Substitutions in a minibinder for a glyoxalase family protein

The target, a glyoxalase family protein from Pararhodospirillum photometricum: MPMDHGHFCWNELLTWDIDAAKAFYATLYGWTYDASGRDDGYWIAWNNGQPAAGLFQMTPERFAGVPAHWFAYIADQDVDASLARLVAQGGTVVRESFVVGDMRMAIVRDAGGAFFGLCQKLGDEA

The starting minibinder, 77 residues long: SSGFFSMSSKQREAMYAAIILSSEPNGEKDPEVIEEFLKKRFGEKAVELFKKLAKENGGKDLMKTAYAAIEKFLASQ

This is the structural model for those sequences.
Amino acid sequence: MPMDHGHFCWNELLTWDIDAAKAFYATLYGWTYDASGRDDGYWIAWNNGQPAAGLFQMTPERFAGVPAHWFAYIADQDVDASLARLVAQGGTVVRESFVVGDMRMAIVRDAGGAFFGLCQKLGDEA
Amino acid sequence: SSGFFSMSSKQREAMYAAIILSSEPNGEKDPEVIEEFLKKRFGEKAVELFKKLAKENGGKDLMKTAYAAIEKFLASQ
């Protein structure tokens, strides 16, 4: 999956009924699924041998009032620099830069209020 | 795509909690809004962690404090 700056790099579904969602997209697009390998709350959808999306099961207490929706990530070569720039353009930083595995991430709103994630693949120097 | 495979459901819950909390009116300015959010979604232990951390920080950076409390709570589960 390409991590080219300014392109969508991942999308994940937040759903109240992950089994229904899995069946829906399997029927509509032929998606197949495996668990992420970390736990059973997150599944990776595959289409034509390529990762297609993530599926996340919302739980009642933690997500009360949240409608099922898609959440998008845009690849970014320098998240911290982009956070400074997006505020100047009317965006909002919801969660400042943080690291998970080999990814630097942030959660933001665009000028119209839409939420999305920024993600930066950190270098492979090990 | 490998980075997204490495996030646990608990880490995603913390990330999505930030989104939900940021939508609460005056959440970033009002510790009571944050406490009600935490009680409803994570329980009393998360509220206790938030209060402890907020007191230690002199009531500064309430949203960052809330995120830290959520992460500590989830790590203890």

The site was a stretch of target sheet bordered by loops and a short helix. It offered hydrophobic side chains such as W10, F56, F63, F71 and I107, along with the charges of E12, D39, R62 and R95. The binder met it with its N-terminal loop, its first helix and parts of its second and fourth helices.

All structures and binding effects described here were computed, and none was measured. Each candidate was made from the best design so far, the incumbent, and compared with it. Substitutions always refer to the binder.

Candidate 1. R41→S replaced a second-helix arginine that lay against target E61 and R62 and hydrogen-bonded to the backbone of target R62 and A64. Predicted affinity decreased. The complex could not be modelled reliably, so the new contacts were unknown, but serine is probably too short to reach those backbone groups.

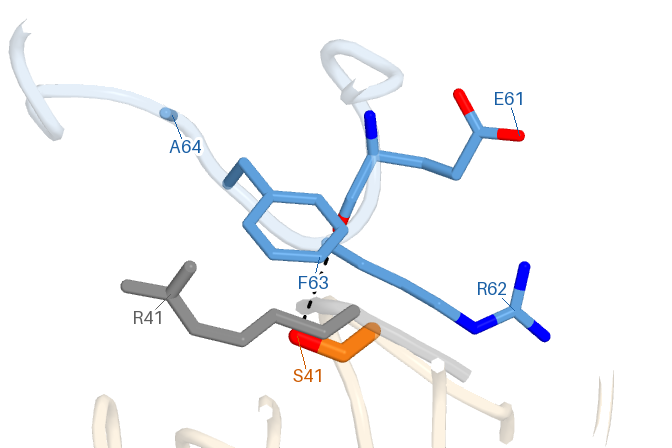
R41→S near target E61, R62, F63 and A64, with the old side chain in gray, the new one in orange and target residues in blue. The close-ups each come from a single predicted structure, whose polar contacts are dashed; the text follows the consensus of the predictions, so the two can differ.

Candidate 2. Y67→L, in the fourth helix, changed a tyrosine that rested on target R95 and hydrogen-bonded to the backbone of target V94. The modelled interaction got stronger, and this became the incumbent. Leucine gave up the hydrogen bond but stayed against R95. A compact nonpolar group may suit the aliphatic stem of that arginine better than a ring does.

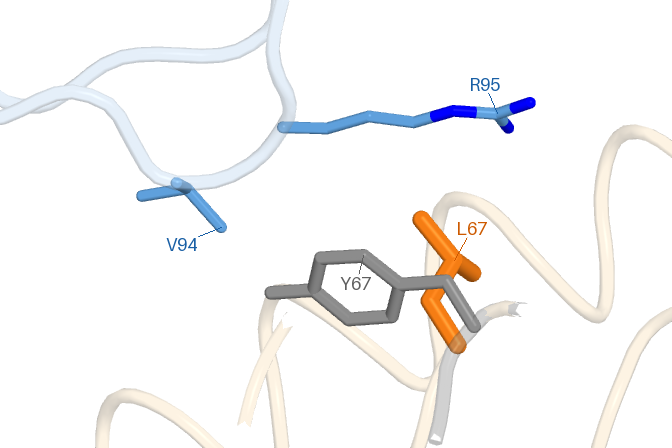
Y67→L beside target V94 and R95.

Candidate 3. S6→T and F42→W came together. The loop serine only grazed target R38, V100 and G101, while the second-helix phenylalanine leaned on target R62. Predicted affinity stayed about the same, and neither was kept. The threonine's backbone hydrogen-bonded to R38, and tryptophan took over the contact with R62. Both substitutions preserved the general character of the side chain, which may explain the tolerance.

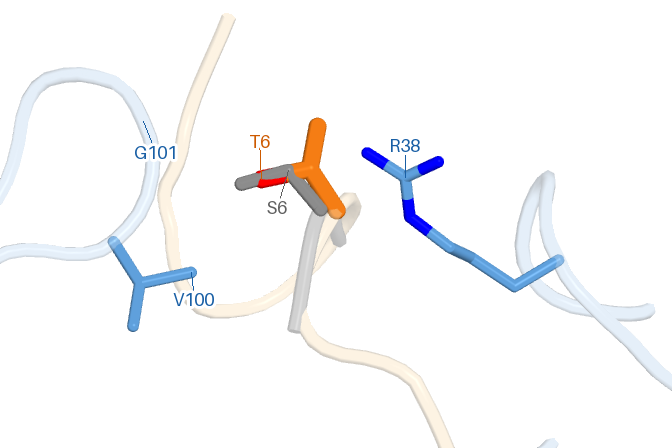
S6→T with target R38, V100 and G101.

Candidate 4. I19→M altered a first-helix residue nestled among target F71, I107 and F115. The calculation had no real preference, so isoleucine stayed. Methionine reached the same partners, suggesting that this hydrophobic patch accepts either a branched or a flexible chain of similar size.

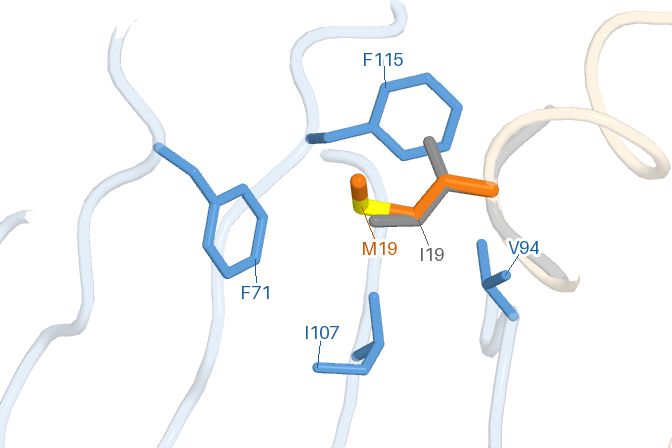
I19→M among target F71, V94, I107 and F115.

Candidate 5. S9→M and R12→Q changed the start of the first helix. The serine hydrogen-bonded to target D39. The arginine formed a salt bridge with target E12, hydrogen-bonded to target Y42 and lay against both that ring and target F56. This candidate was expected to be a much weaker binder, and it yielded no trustworthy model of the complex. Methionine lacks the hydroxyl and glutamine the charge that those bonds used, though the blame could not be divided between them.

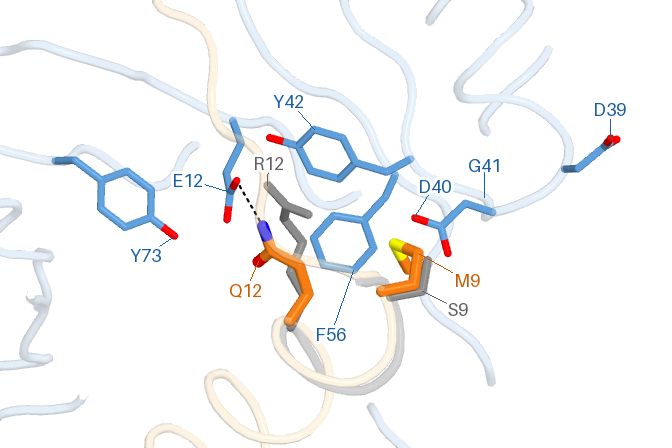
R12→Q and S9→M near target E12, D39, Y42 and F56.

Candidate 6. F4→M exchanged a loop ring surrounded by target C9, W10, Y73, M103, M105 and C119. The modelled interaction was essentially unchanged, and the incumbent stood. Methionine retained only W10, Y73 and M105 as partners. The ring's wider reach apparently added little.

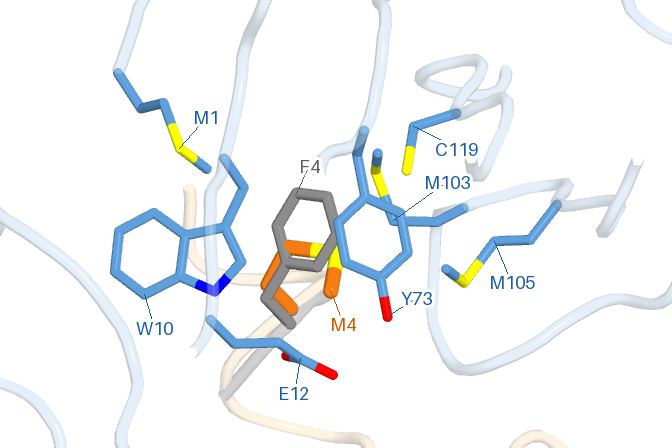
F4→M with target residues including W10, Y73, M103 and M105.

Candidate 7. S9→D put an acid in place of the serine that hydrogen-bonded to target D39. The calculation disfavored it. Aspartate made backbone-mediated hydrogen bonds with target D39 and G41 and touched target F56, while binder Y16 lost its own contact with F56. The new negative charge also sat close to target D39 and D40, and that repulsion probably outweighed the added contacts.

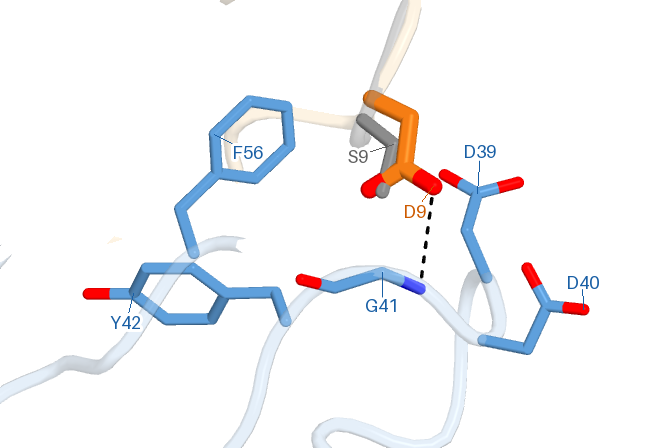
S9→D beside target D39, D40, G41 and F56.

Candidate 8. S1→W and Y16→W introduced tryptophans at the N-terminus and in the first helix. The serine merely brushed target M1, whereas the tyrosine hydrogen-bonded to target E12 and sat among target L14, F56, F63 and F71. Predicted affinity fell. Binder W1 settled against target M1 and W10. Binder W16 reached target H69 but had neither the bond to E12 nor the contact with F56. Losing the tyrosine hydroxyl is a plausible cause, although neither substitution was tried alone.

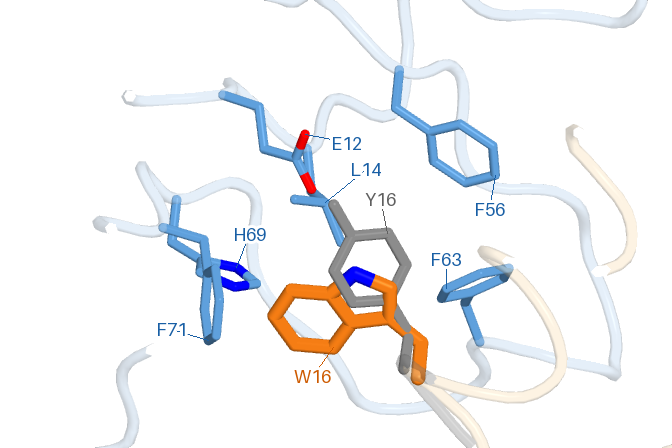
Y16→W among target E12, L14, F56, F63, H69 and F71.

Candidate 9. R41→L placed a hydrophobic side chain where arginine touched target E61 and R62 and bonded to the backbone of target R62 and A64. The modelled interaction got far weaker, with no dependable placement of the binder. Leucine offers more bulk than serine, but its side chain cannot donate hydrogen bonds. Both results pointed toward a need for arginine's long reach and polar tip.

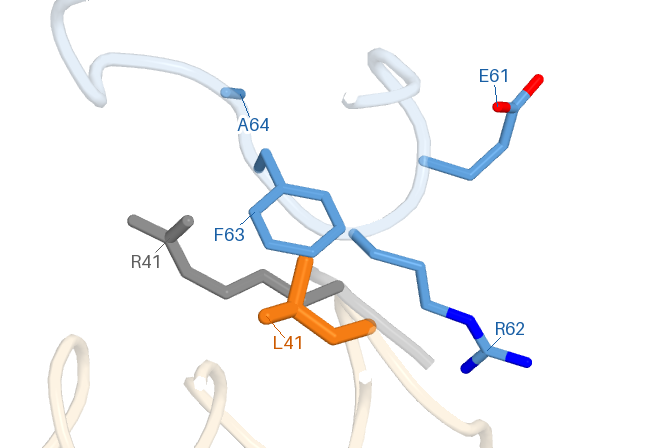
R41→L near target E61, R62, F63 and A64.

Candidate 10. A18→L enlarged a first-helix residue that had only fleeting contact with target V94. The result was expected to be a stronger binder and took over as incumbent, carrying L67 with it. Leucine lay against target V94 and R95, probably filling space that alanine had left open. Farther along the helix, binder S9, R12 and E13 also gained contacts with target G41, E12 and R62, respectively.

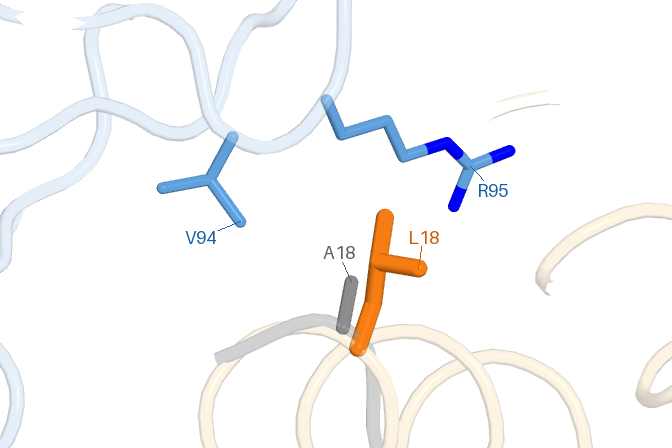
A18→L beside target V94 and R95.

Candidate 11. F42→M removed the second-helix ring that leaned on target R62. Predicted affinity went down. Methionine still touched R62, and binder L74 now did too, but binder R41 lost contact with target E61. Since tryptophan had been tolerated here in candidate 3, the position may prefer an aromatic face, which can interact favorably with a positively charged arginine.

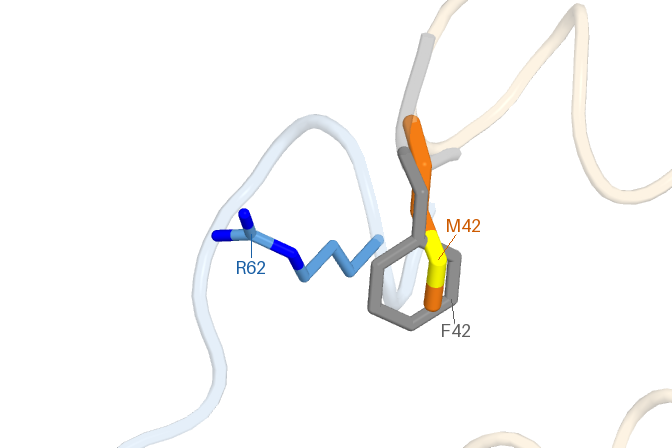
F42→M against target R62.

Candidate 12. A17→S and I20→V were paired in the first helix. The alanine had no consistent target partner, and the isoleucine touched target F63 and V66. The calculation favored the pair, and both joined L18 and L67 in the incumbent. Serine came lightly against target R62 and F63, while valine kept the isoleucine's partners. The backbone of binder R41 gained a hydrogen bond to target R62, although that residue lost contact with target E61. A closer fit around the target's short helix is possible, but neither substitution could be credited separately.

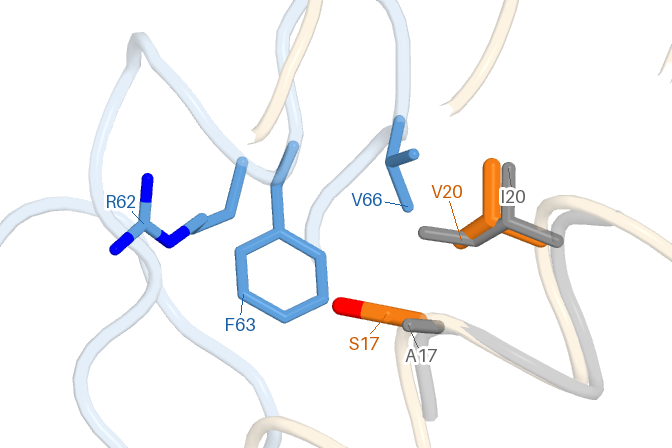
I20→V and A17→S near target R62, F63 and V66.

Candidate 13. S6→K lengthened and charged a loop residue that skimmed target V100 and G101. Predicted affinity hardly moved, and serine was retained. Lysine made the same marginal contacts, while a salt bridge between binder K64 and target E96 disappeared. As with threonine earlier, the side chain at this position seemed to matter little.

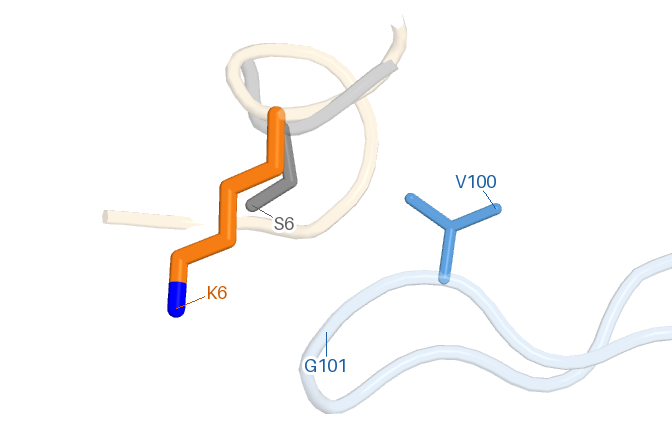
S6→K near target V100 and G101.

Candidate 14. R41→Y was combined with F73→S in the fourth helix. The arginine hydrogen-bonded to the backbone of target R62 and A64, and the phenylalanine made only glancing contact with R62. The modelled interaction weakened. Tyrosine lay against target E61 and R62 and kept the bond made by its own backbone, but lacked the arginine's side-chain bonds. Serine had no lasting target contact. Elsewhere, the links from binder S22 to target R109 and from binder K64 to target E96 were lost. Either substitution could have contributed.

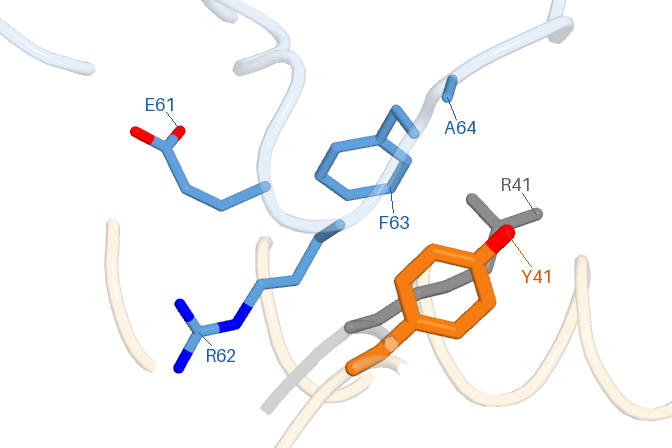
R41→Y, as paired with F73→S, near target E61, R62, F63 and A64.

Candidate 15. R41→Y was made alone, again replacing the arginine that bonded to the backbone of target R62 and A64. This version was also expected to be a weaker binder. Tyrosine stayed against R62 without restoring the side-chain bonds, the links to target R109 and E96 vanished again, and binder V20 left target V66. The tyrosine was therefore enough to lower predicted affinity. Small, aliphatic and aromatic replacements had now all fallen short, probably because none reproduced arginine's hold on the target backbone.

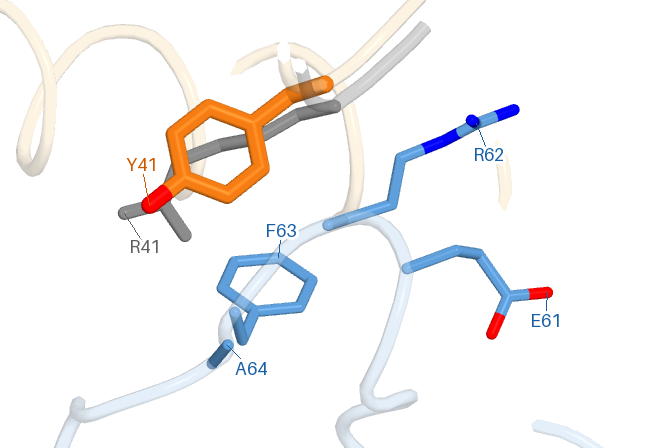
R41→Y alone near target E61, R62, F63 and A64.

Candidate 16. L74→K changed a fourth-helix leucine at the fringe of target R62. It was disfavored by the calculation. Lysine brought a positive charge close to that arginine, making repulsion the likely reason. The links to target R109 and E96 were also lost, and binder D61 moved near the like-charged E96.

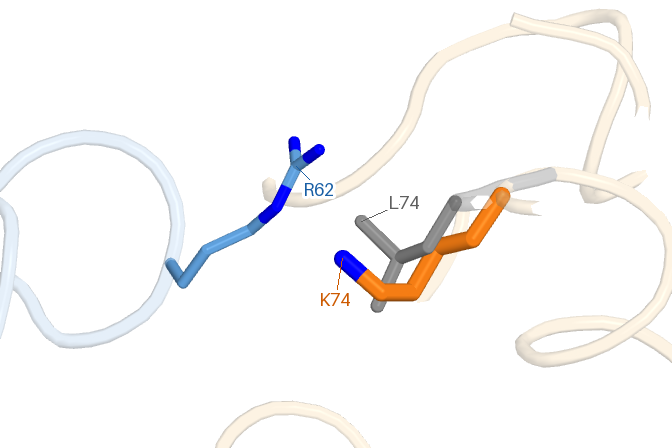
L74→K beside target R62.

Candidate 17. L67→R replaced the fourth-helix leucine that rested on target R95. Predicted affinity decreased sharply. The new arginine still touched R95, but placed like charges side by side, and binder L18 lost contact with target V94. Repulsion probably disturbed this patch, where uncharged tyrosine had fared better and leucine best.

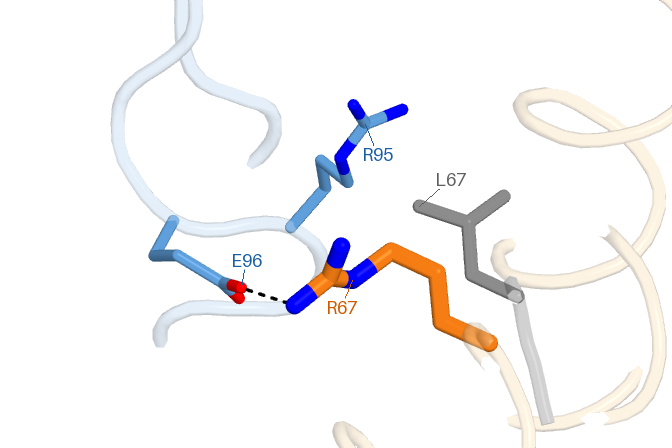
L67→R near target R95 and E96.

Candidate 18. F4→G removed the loop side chain that contacted target M1, C9, W10, Y73, M103, M105 and C119. The modelled interaction remained about as strong, and the incumbent was kept. Glycine only brushed target W10 and Y42, but binder F5 left target I44 and P51 and moved onto Y73, M103 and M105. The neighboring ring seems to have compensated, so this result did not show that the patch could be left empty.

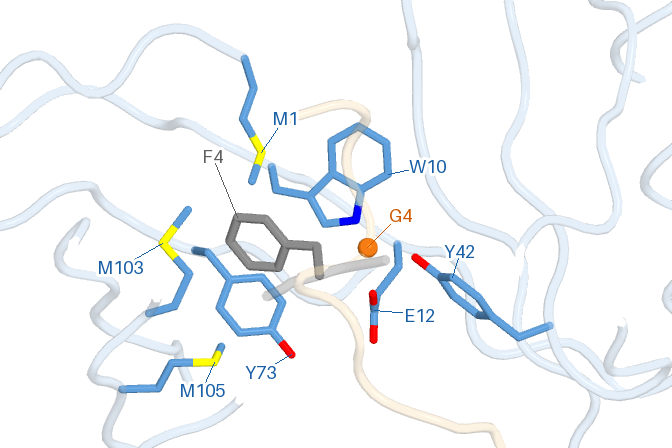
F4→G with target residues including W10, Y42, Y73, M103 and M105.

The best design overall was candidate 12, carrying A17→S, A18→L, I20→V and Y67→L. It was expected to be a much stronger binder than the starting design, and its interface was modelled with confidence.

Its sequence: SSGFFSMSSKQREAMYSLIVLSSEPNGEKDPEVIEEFLKKRFGEKAVELFKKLAKENGGKDLMKTALAAIEKFLASQ

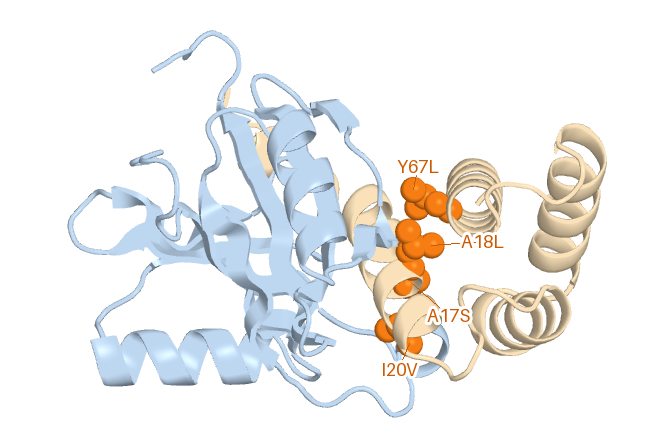
The final complex, with the target in pale blue, the binder in pale orange and side chains that differ from the start as orange spheres.

For this target, the predictions favor a hydrophobic face on the binder's first helix, flanked by well-matched polar groups. Leucines at binder positions 18 and 67 suit the surface around target V94 and R95. Position 19 takes isoleucine or methionine against target F71, I107 and F115, and S17 with V20 is favored as a pair near target F63. The N-terminal loop is more forgiving at positions 4 and 6, though every modelled pose that detailed the change at position 4 still had a hydrophobic side chain on target Y73 and M105.

Among the polar contacts, the calculations most clearly support binder R41, which bonds to the backbone of target R62 and A64, with an aromatic neighbor at position 42. They also favor keeping binder S9 by target D39, and binder R12 and Y16 by target E12, although R12 and Y16 were changed only alongside other residues. What they consistently disfavor is like charge at close range: an acid at binder position 9 beside target D39 and D40, or a basic side chain at position 67 or 74 facing target R95 or R62.